# Reading an antibody interface with an Enterococcus DUF1450 protein

Target, a DUF1450 domain-containing protein from Enterococcus (possibly one domain of it): MKPLIEFCEQNLSRQGNILLEDEELKEKADFLITSCLSMCELCGQKLFVMVEGEVIIADTTAELLEKVKSAIREWDEF

Starting antibody Fv: VH: QVQLVQSGAEVKKPGASVKVSCKASGYRFTKFAIHWVRQAPGQGLEWMGYIEPEKGDTKYNEKFKGKATMTSDTSASTAYMELSSLRSDDTAVYYCARGTYSNPSTKYYWGQGTTVTVSS VL: DIVMTQSPSTLSASVGDRVTITCKASQSIGSNLAWYQQKPGKAPKLLISDQYSFLSGVPSRFSGSGSGTEFTLTISSLQPDDFATYFCQQDYSDPLTFGQGTKLEIK

A model of the two together, with the target as the first chain:
């Protein structure tokens, strides 16, 4: 099965849809969107996703996308 | 690709033991617990417990304490479940499963199952 | 232990039907419920959890509702691929427990 990218719904609203709409990520990974109210402090300060349990953090959506693509490409190489 | 690949089918006599393996690949084995779930023929699913591979910590459904022993080998990315003192009502398919980061109890990835048949 | 009771045990329906499967808990579990689909000879597949609003690969015709002790899985327009057994599971309290299953048969 493809690796799973997990989004916090509130943090995703700050990211916009760029990761969800990315053709490479859609091809190579599955997406899960969860409610994550207990992380409000983190959600207010940084953008983040979880890729197979690894938290990836960025200041901008463009930076987040590139970090996530890099992580997914490393998975694909094995 | 995230995979959980289980060992093959086993046929045992009452009183014997069996050890089922679950080899994980495509993720960091120590980051997630491995759950074990059984399904007797024509029956529903029963949660047996889990193992957290980093330290080997386990949680058992009380029903299976003394019957099942869960272990792991982190160097082989493999979880094991041993069933002792087998009886005919231990005949079932045994699954390993892994959760998600956001919900460790939700079983998103599953092994293909291992059929254990106990017959006199 | 929290007992999960599903109804009906078997459901026969036609392609295009709206079907509903019910799961009742012996005590309140809040919203801590998941639904799994299992086809013959295959491992269960996660369909619905109250803990997420979206999971890629699950058709939008599947939806879950309920809280406390009563929960439903709804398939808005039954498709041939939906022939399977469906299980609910609570994850509120150990031991985690499943309902006994509902076998959905396509007429």

The site centred on target strand residues L4, E6, D30 to T34, M50 and E54, with nearby loop residues M1, E52 and G53 and the helical W75. Light-chain CDR-L2 paired its backbone with target F31 and I33, while the heavy-chain N-terminus, CDR-H1 and CDR-H3 covered most of the rest.

All structures and binding effects here were computed, not measured. Numbering is sequential along each chain and follows no antibody scheme. Each candidate was made from, and compared with, the working design, meaning the best one up to that point.

## 1. Light-chain L55→F

Light-chain L55, in CDR-L2, rested against target L32. The candidate ranked about level and was not kept. Phenylalanine only grazed target F31, suggesting that the leucine's packing contributed little.

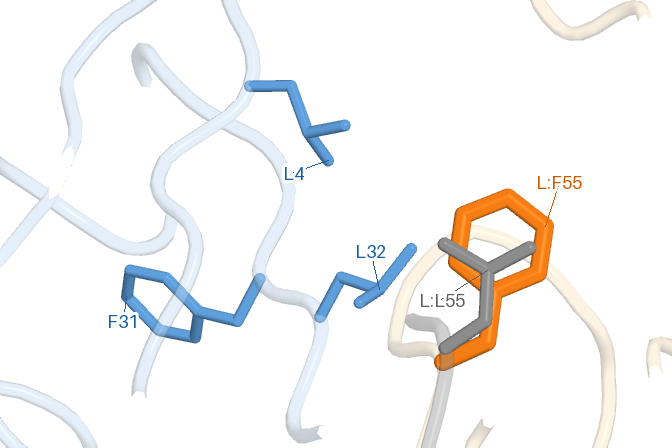
Light-chain L55→F near target L4, F31 and L32, with the old side chain gray, the new one orange and target residues blue. These views use one predicted model apiece and draw its polar contacts as dashes; only those that persist from model to model count as bonds in the text.

## 2. Light-chain F54→L/S56→G

Light-chain F54 and S56 made packing contacts and backbone hydrogen bonds with target I33 and F31, respectively. Together the mutations were predicted to impair binding. Leucine lay against target L32, glycine brushed target D30, and both backbone pairings disappeared. A loosened strand pairing probably explained the drop.

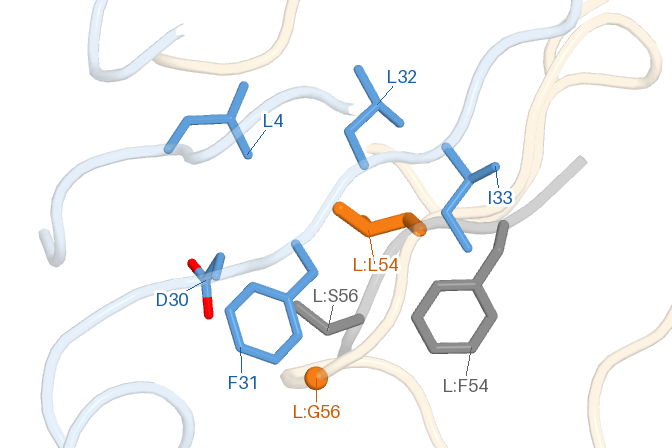
Light-chain F54→L/S56→G beside target D30, F31, L32 and I33.

## 3. Heavy-chain G26→I/R98→D

Heavy-chain G26, in CDR-H1, scarcely reached target W75, while R98, in CDR-H3, formed a salt bridge with target E52. This candidate ranked lower. Neither new residue held a lasting contact. Placing an acid near target E52 was plausibly costly, although the isoleucine may also have contributed.

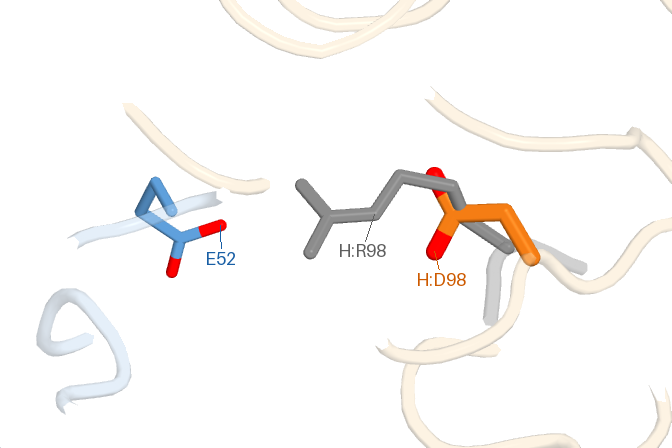
Heavy-chain R98→D with target E52.

## 4. Heavy-chain S102→H / light-chain Q51→E

Heavy-chain S102 hydrogen-bonded to target E6 and touched target T34, which also bonded to the light-chain Q51 backbone. The pair ranked lower. Histidine kept the backbone bond to target E6, moved its side-chain bond to target T34 and reached target C36. Glutamate added a backbone pairing with target S35. These contacts did not clearly explain the decline.

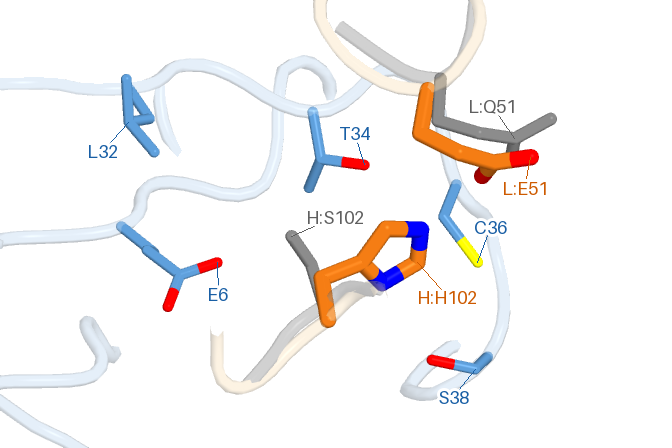
Heavy-chain S102→H / light-chain Q51→E around target E6, T34 and C36.

## 5. Heavy-chain K31→N

In CDR-H1, heavy-chain K31 formed a salt bridge with target E54. The mutation was predicted to improve binding and entered the working design. Asparagine hydrogen-bonded to both target E54 and the backbone of target E52. With heavy-chain R28 already supplying a charge partner for E54, a short amide may have fitted better than another long cation.

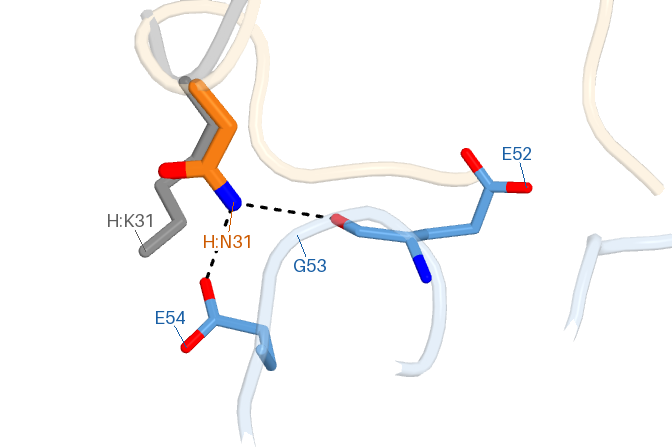
Heavy-chain K31→N beside target E52, G53 and E54.

## 6. Heavy-chain R98→H / light-chain S56→D

Heavy-chain R98 paired with the charge of target E52, and light-chain S56 bonded to the target F31 backbone. The candidate ranked far lower. The complex could not be modelled reliably, leaving its contacts unknown. A lost salt bridge and repulsion from target D30 were possible causes.

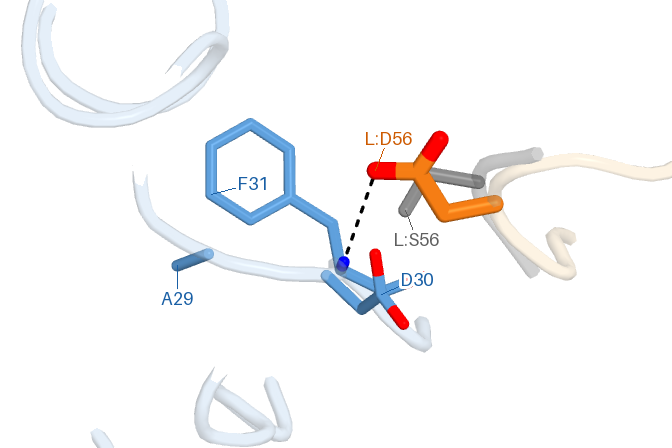
Light-chain S56→D with target A29, D30 and F31.

## 7. Heavy-chain Y108→N / light-chain F54→V

Heavy-chain Y108, in CDR-H3, leaned on target L4 and hydrogen-bonded to target D30; light-chain F54 lay along target I33. These mutations were predicted to impair binding severely. Valine preserved the packing and backbone pairing, whereas asparagine hardly reached target L4. That pointed toward the lost tyrosine without isolating it.

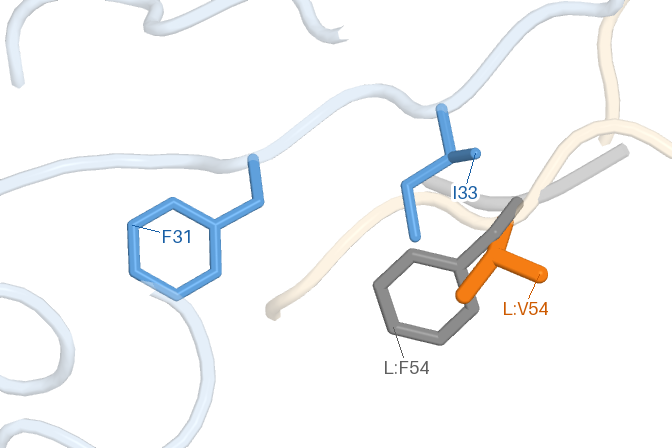
Light-chain F54→V beside target F31 and I33.

## 8. Heavy-chain Y108→F

This mutation removed just the hydroxyl from heavy-chain Y108, the partner of target L4 and D30. It ranked lower. The binding pose shifted, and phenylalanine made no consistent target contact. In this design, the hydroxyl probably helped position the ring.

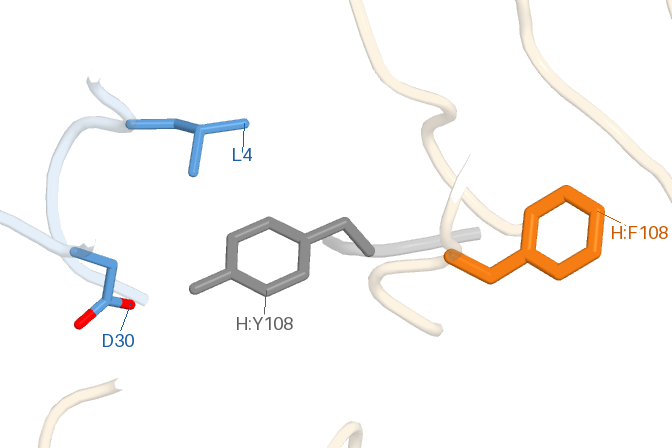
Heavy-chain Y108→F with target L4 and D30.

## 9. Heavy-chain G26→P

In the working design, the heavy-chain G26 backbone hydrogen-bonded to target W75. Proline left the ranking essentially unchanged and was not adopted. Its ring packed against target W75 and F78, perhaps offsetting the lost bond.

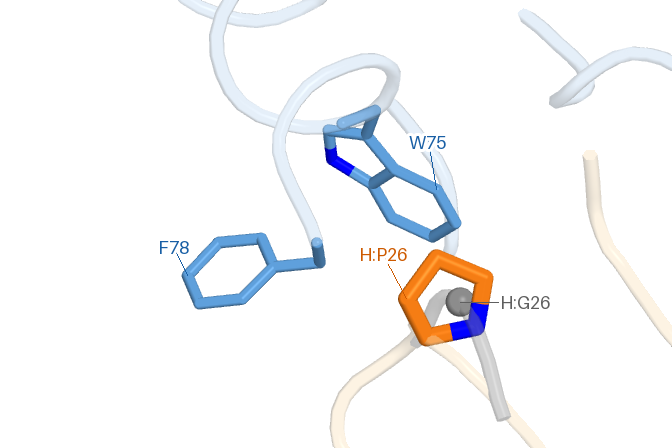
Heavy-chain G26→P near target W75 and F78.

## 10. Light-chain F54→N

Light-chain F54 met target I33 through both packing and backbone pairing. Asparagine was predicted to impair binding. It still touched target I33, but the pairing was lost, as were bonds from light-chain S53 to target E9 and I33. A hydrophobic side chain may help seat this segment, although leucine had not preserved the pairing in candidate 2.

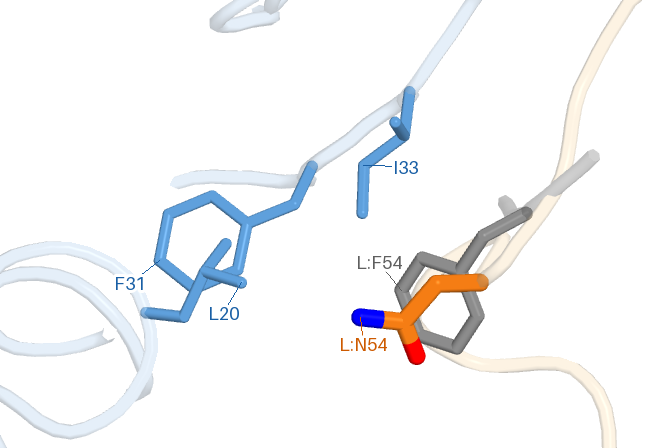
Light-chain F54→N among target L20, F31 and I33.

## 11. Heavy-chain Y101→N/Y109→W

In CDR-H3, heavy-chain Y101 covered target L37, M50 and G53 and bonded through its backbone to target E6. Heavy-chain Y109 touched target M1 and E52 and hydrogen-bonded to target K2, L4 and E52. The candidate ranked much lower. Asparagine retained only the target E6 bond and M50 contact, and tryptophan only the target M1 contact. Losses at either position could have been responsible.

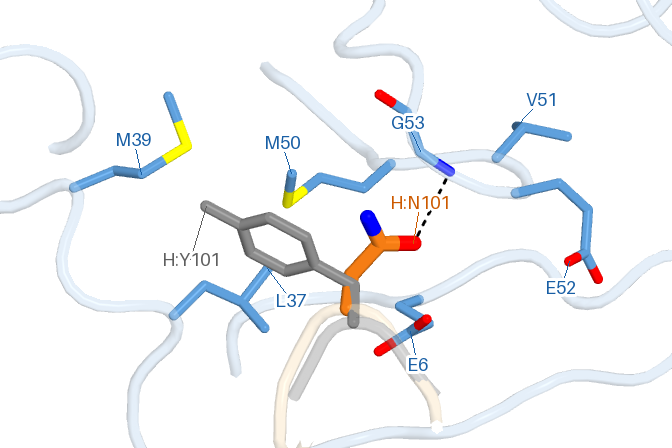
Heavy-chain Y101→N with target E6, L37, M50 and G53.

## 12. Heavy-chain F32→L

Heavy-chain F32, in CDR-H1, lay over target E52 and G53. With leucine, the design ranked lower. Only a glancing contact with target E52 remained, suggesting that a flat ring covered this glycine-containing loop better than a branched chain.

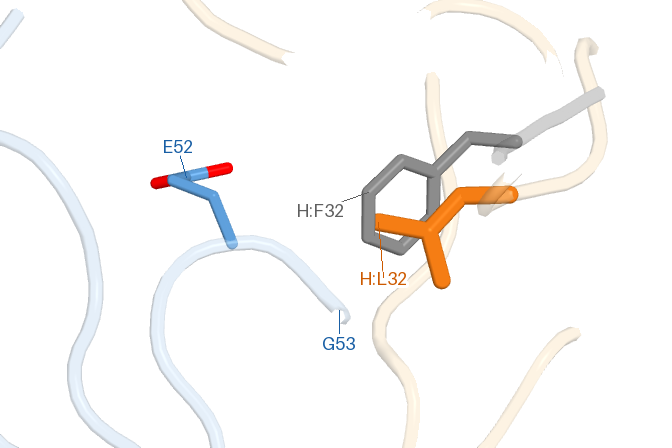
Heavy-chain F32→L beside target E52 and G53.

## 13. Heavy-chain G26→Y

Heavy-chain G26 offered target W75 a backbone hydrogen bond. Tyrosine was predicted to impair binding. It kept that bond and reached target F78, but contacts elsewhere with target E52, L37 and T34 were lost. Its bulk may have disturbed the wider fit more than compact proline did.

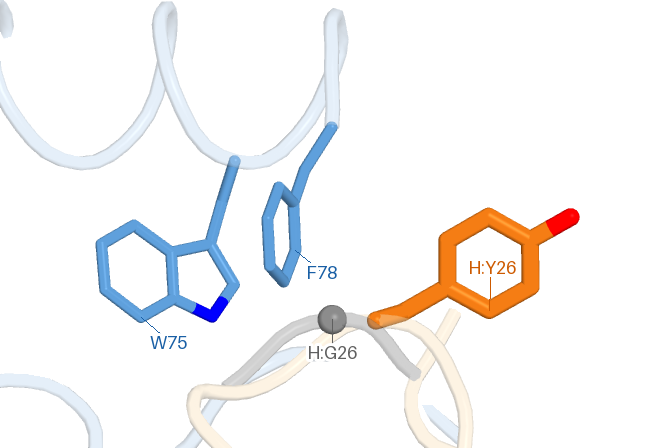
Heavy-chain G26→Y near target W75 and F78.

## 14. Heavy-chain Y109→V / light-chain Y52→H

Heavy-chain Y109 contacted target M1 and hydrogen-bonded to target K2, L4 and E52, while light-chain Y52 rested on target L32. The candidate ranked higher, and both mutations were carried forward. Valine kept only the target M1 contact, and histidine had no stable partner. Heavy-chain V2, Y101 and S102 gained contacts with target M1, V55 and T34, respectively, while heavy-chain Y108 lost its bond to target D30. The interface may have settled more favorably, but neither mutation could be credited alone.

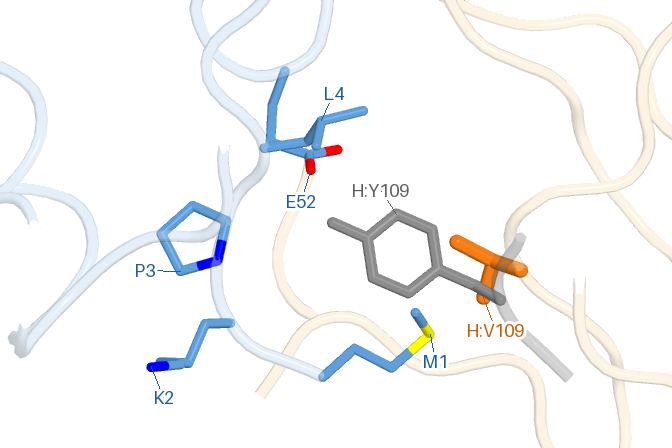
Heavy-chain Y109→V with target M1, K2, L4 and E52.

## 15. Heavy-chain K107→F

Heavy-chain K107, in CDR-H3, had no persistent target contact. Phenylalanine was predicted to improve binding and joined the working design. It too lacked a steady contact, so the effect was probably indirect, perhaps through loop shape. Light-chain Q51 and H52 engaged target T34 and L32, respectively, and heavy-chain Y101 traded target G53 and V55 for L37.

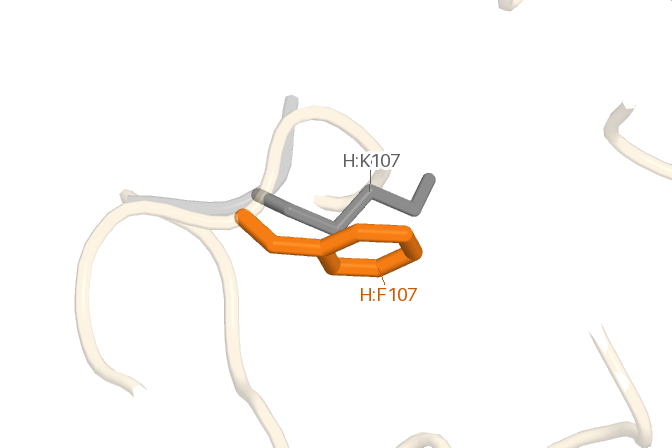
Heavy-chain K107→F, with no target residue near enough to draw.

## 16. Heavy-chain N31→K/Y101→F

Heavy-chain N31 hydrogen-bonded to target E52 and E54; heavy-chain Y101 contacted target E6, L37 and M50. This combination ranked lower. Lysine replaced the amide's bonds with a salt bridge to target E54, and phenylalanine exchanged target L37 for G53. Given candidate 5, the return to lysine likely contributed, leaving the hydroxyl's role unresolved.

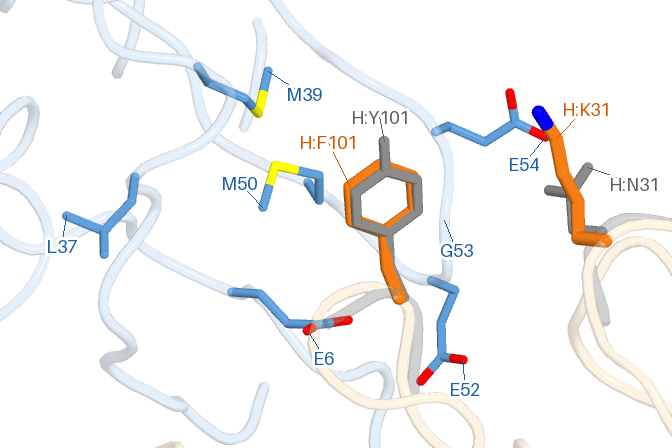
Heavy-chain N31→K/Y101→F with target E6, L37, M50, E52 and E54.

## 17. Heavy-chain S102→H

Heavy-chain S102 bonded to target E6 through backbone and side chain, and touched target T34. The ranking hardly moved, so serine stayed. Histidine kept these interactions, bonded to target T34 and reached target C36 and M50, showing that extra contacts need not raise a ranking. This cast suspicion on light-chain Q51→E in candidate 4, although the surrounding sequence differed.

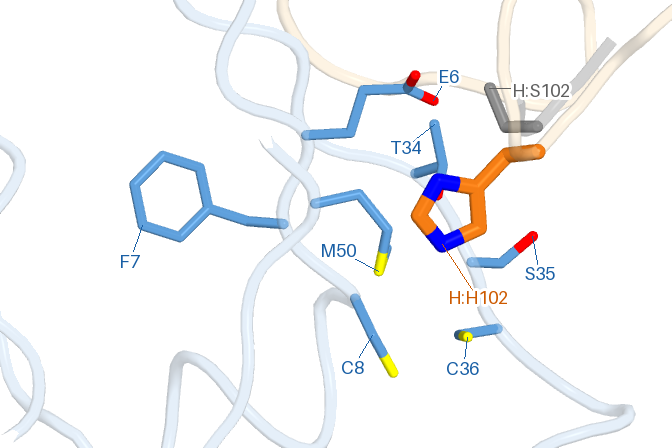
Heavy-chain S102→H among target E6, T34, C36 and M50.

## 18. Heavy-chain Y101→P

Heavy-chain Y101 packed against target L37 and M50, with its backbone bonded to target E6. Proline ranked far lower. It touched target E6 and M50 but lost the bond and the target L37 contact. Proline lacks both a backbone NH and an aromatic ring, and both absences may have mattered.

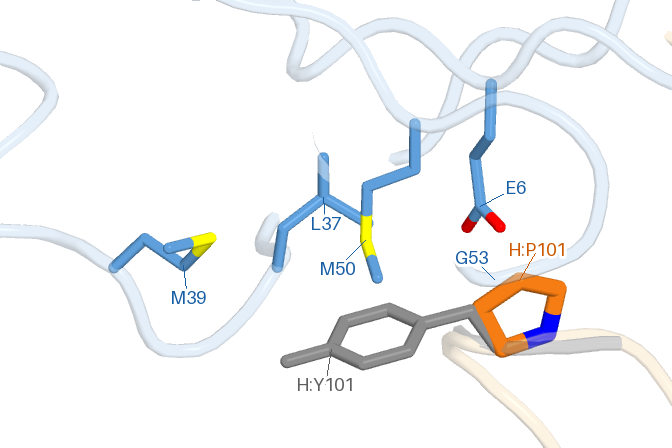
Heavy-chain Y101→P with target E6, L37 and M50.

## The resulting design

Candidate 15 was the best overall and ranked far higher than the start, with a confidently predicted interface. It carried heavy-chain K31→N/K107→F/Y109→V and light-chain Y52→H.

Final sequence: VH: QVQLVQSGAEVKKPGASVKVSCKASGYRFTNFAIHWVRQAPGQGLEWMGYIEPEKGDTKYNEKFKGKATMTSDTSASTAYMELSSLRSDDTAVYYCARGTYSNPSTFYVWGQGTTVTVSS VL: DIVMTQSPSTLSASVGDRVTITCKASQSIGSNLAWYQQKPGKAPKLLISDQHSFLSGVPSRFSGSGSGTEFTLTISSLQPDDFATYFCQQDYSDPLTFGQGTKLEIK

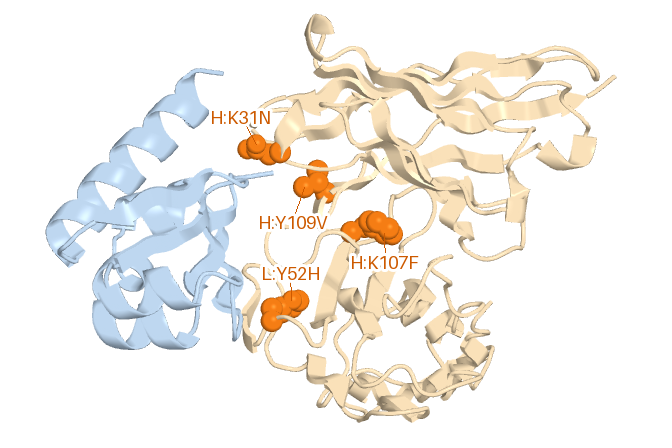
The final complex, with the target pale blue, the binder pale orange and side chains that differ from the start as orange spheres.

## What this target wants from a binder

Around target E52 to E54, the predictions favored an amide at heavy-chain 31, an aromatic ring at 32 and probably arginine at 98. Near target L4, E6 and M50, they favored tyrosines at heavy-chain 101 and 108, with serine or histidine at 102. Along target F31 to I33, they favored intact backbone pairing, with phenylalanine at light-chain 54 and serine at 56. Phenylalanine at heavy-chain 107 was also preferred, as was heavy-chain V109 combined with light-chain H52.

The predictions argued against proline at heavy-chain 101, tyrosine at 26, leucine at 32 and phenylalanine at 108, and against asparagine at light-chain 54. Acids at heavy-chain 98 and light-chain 51 or 56 also looked unfavorable, though each appeared only alongside another mutation.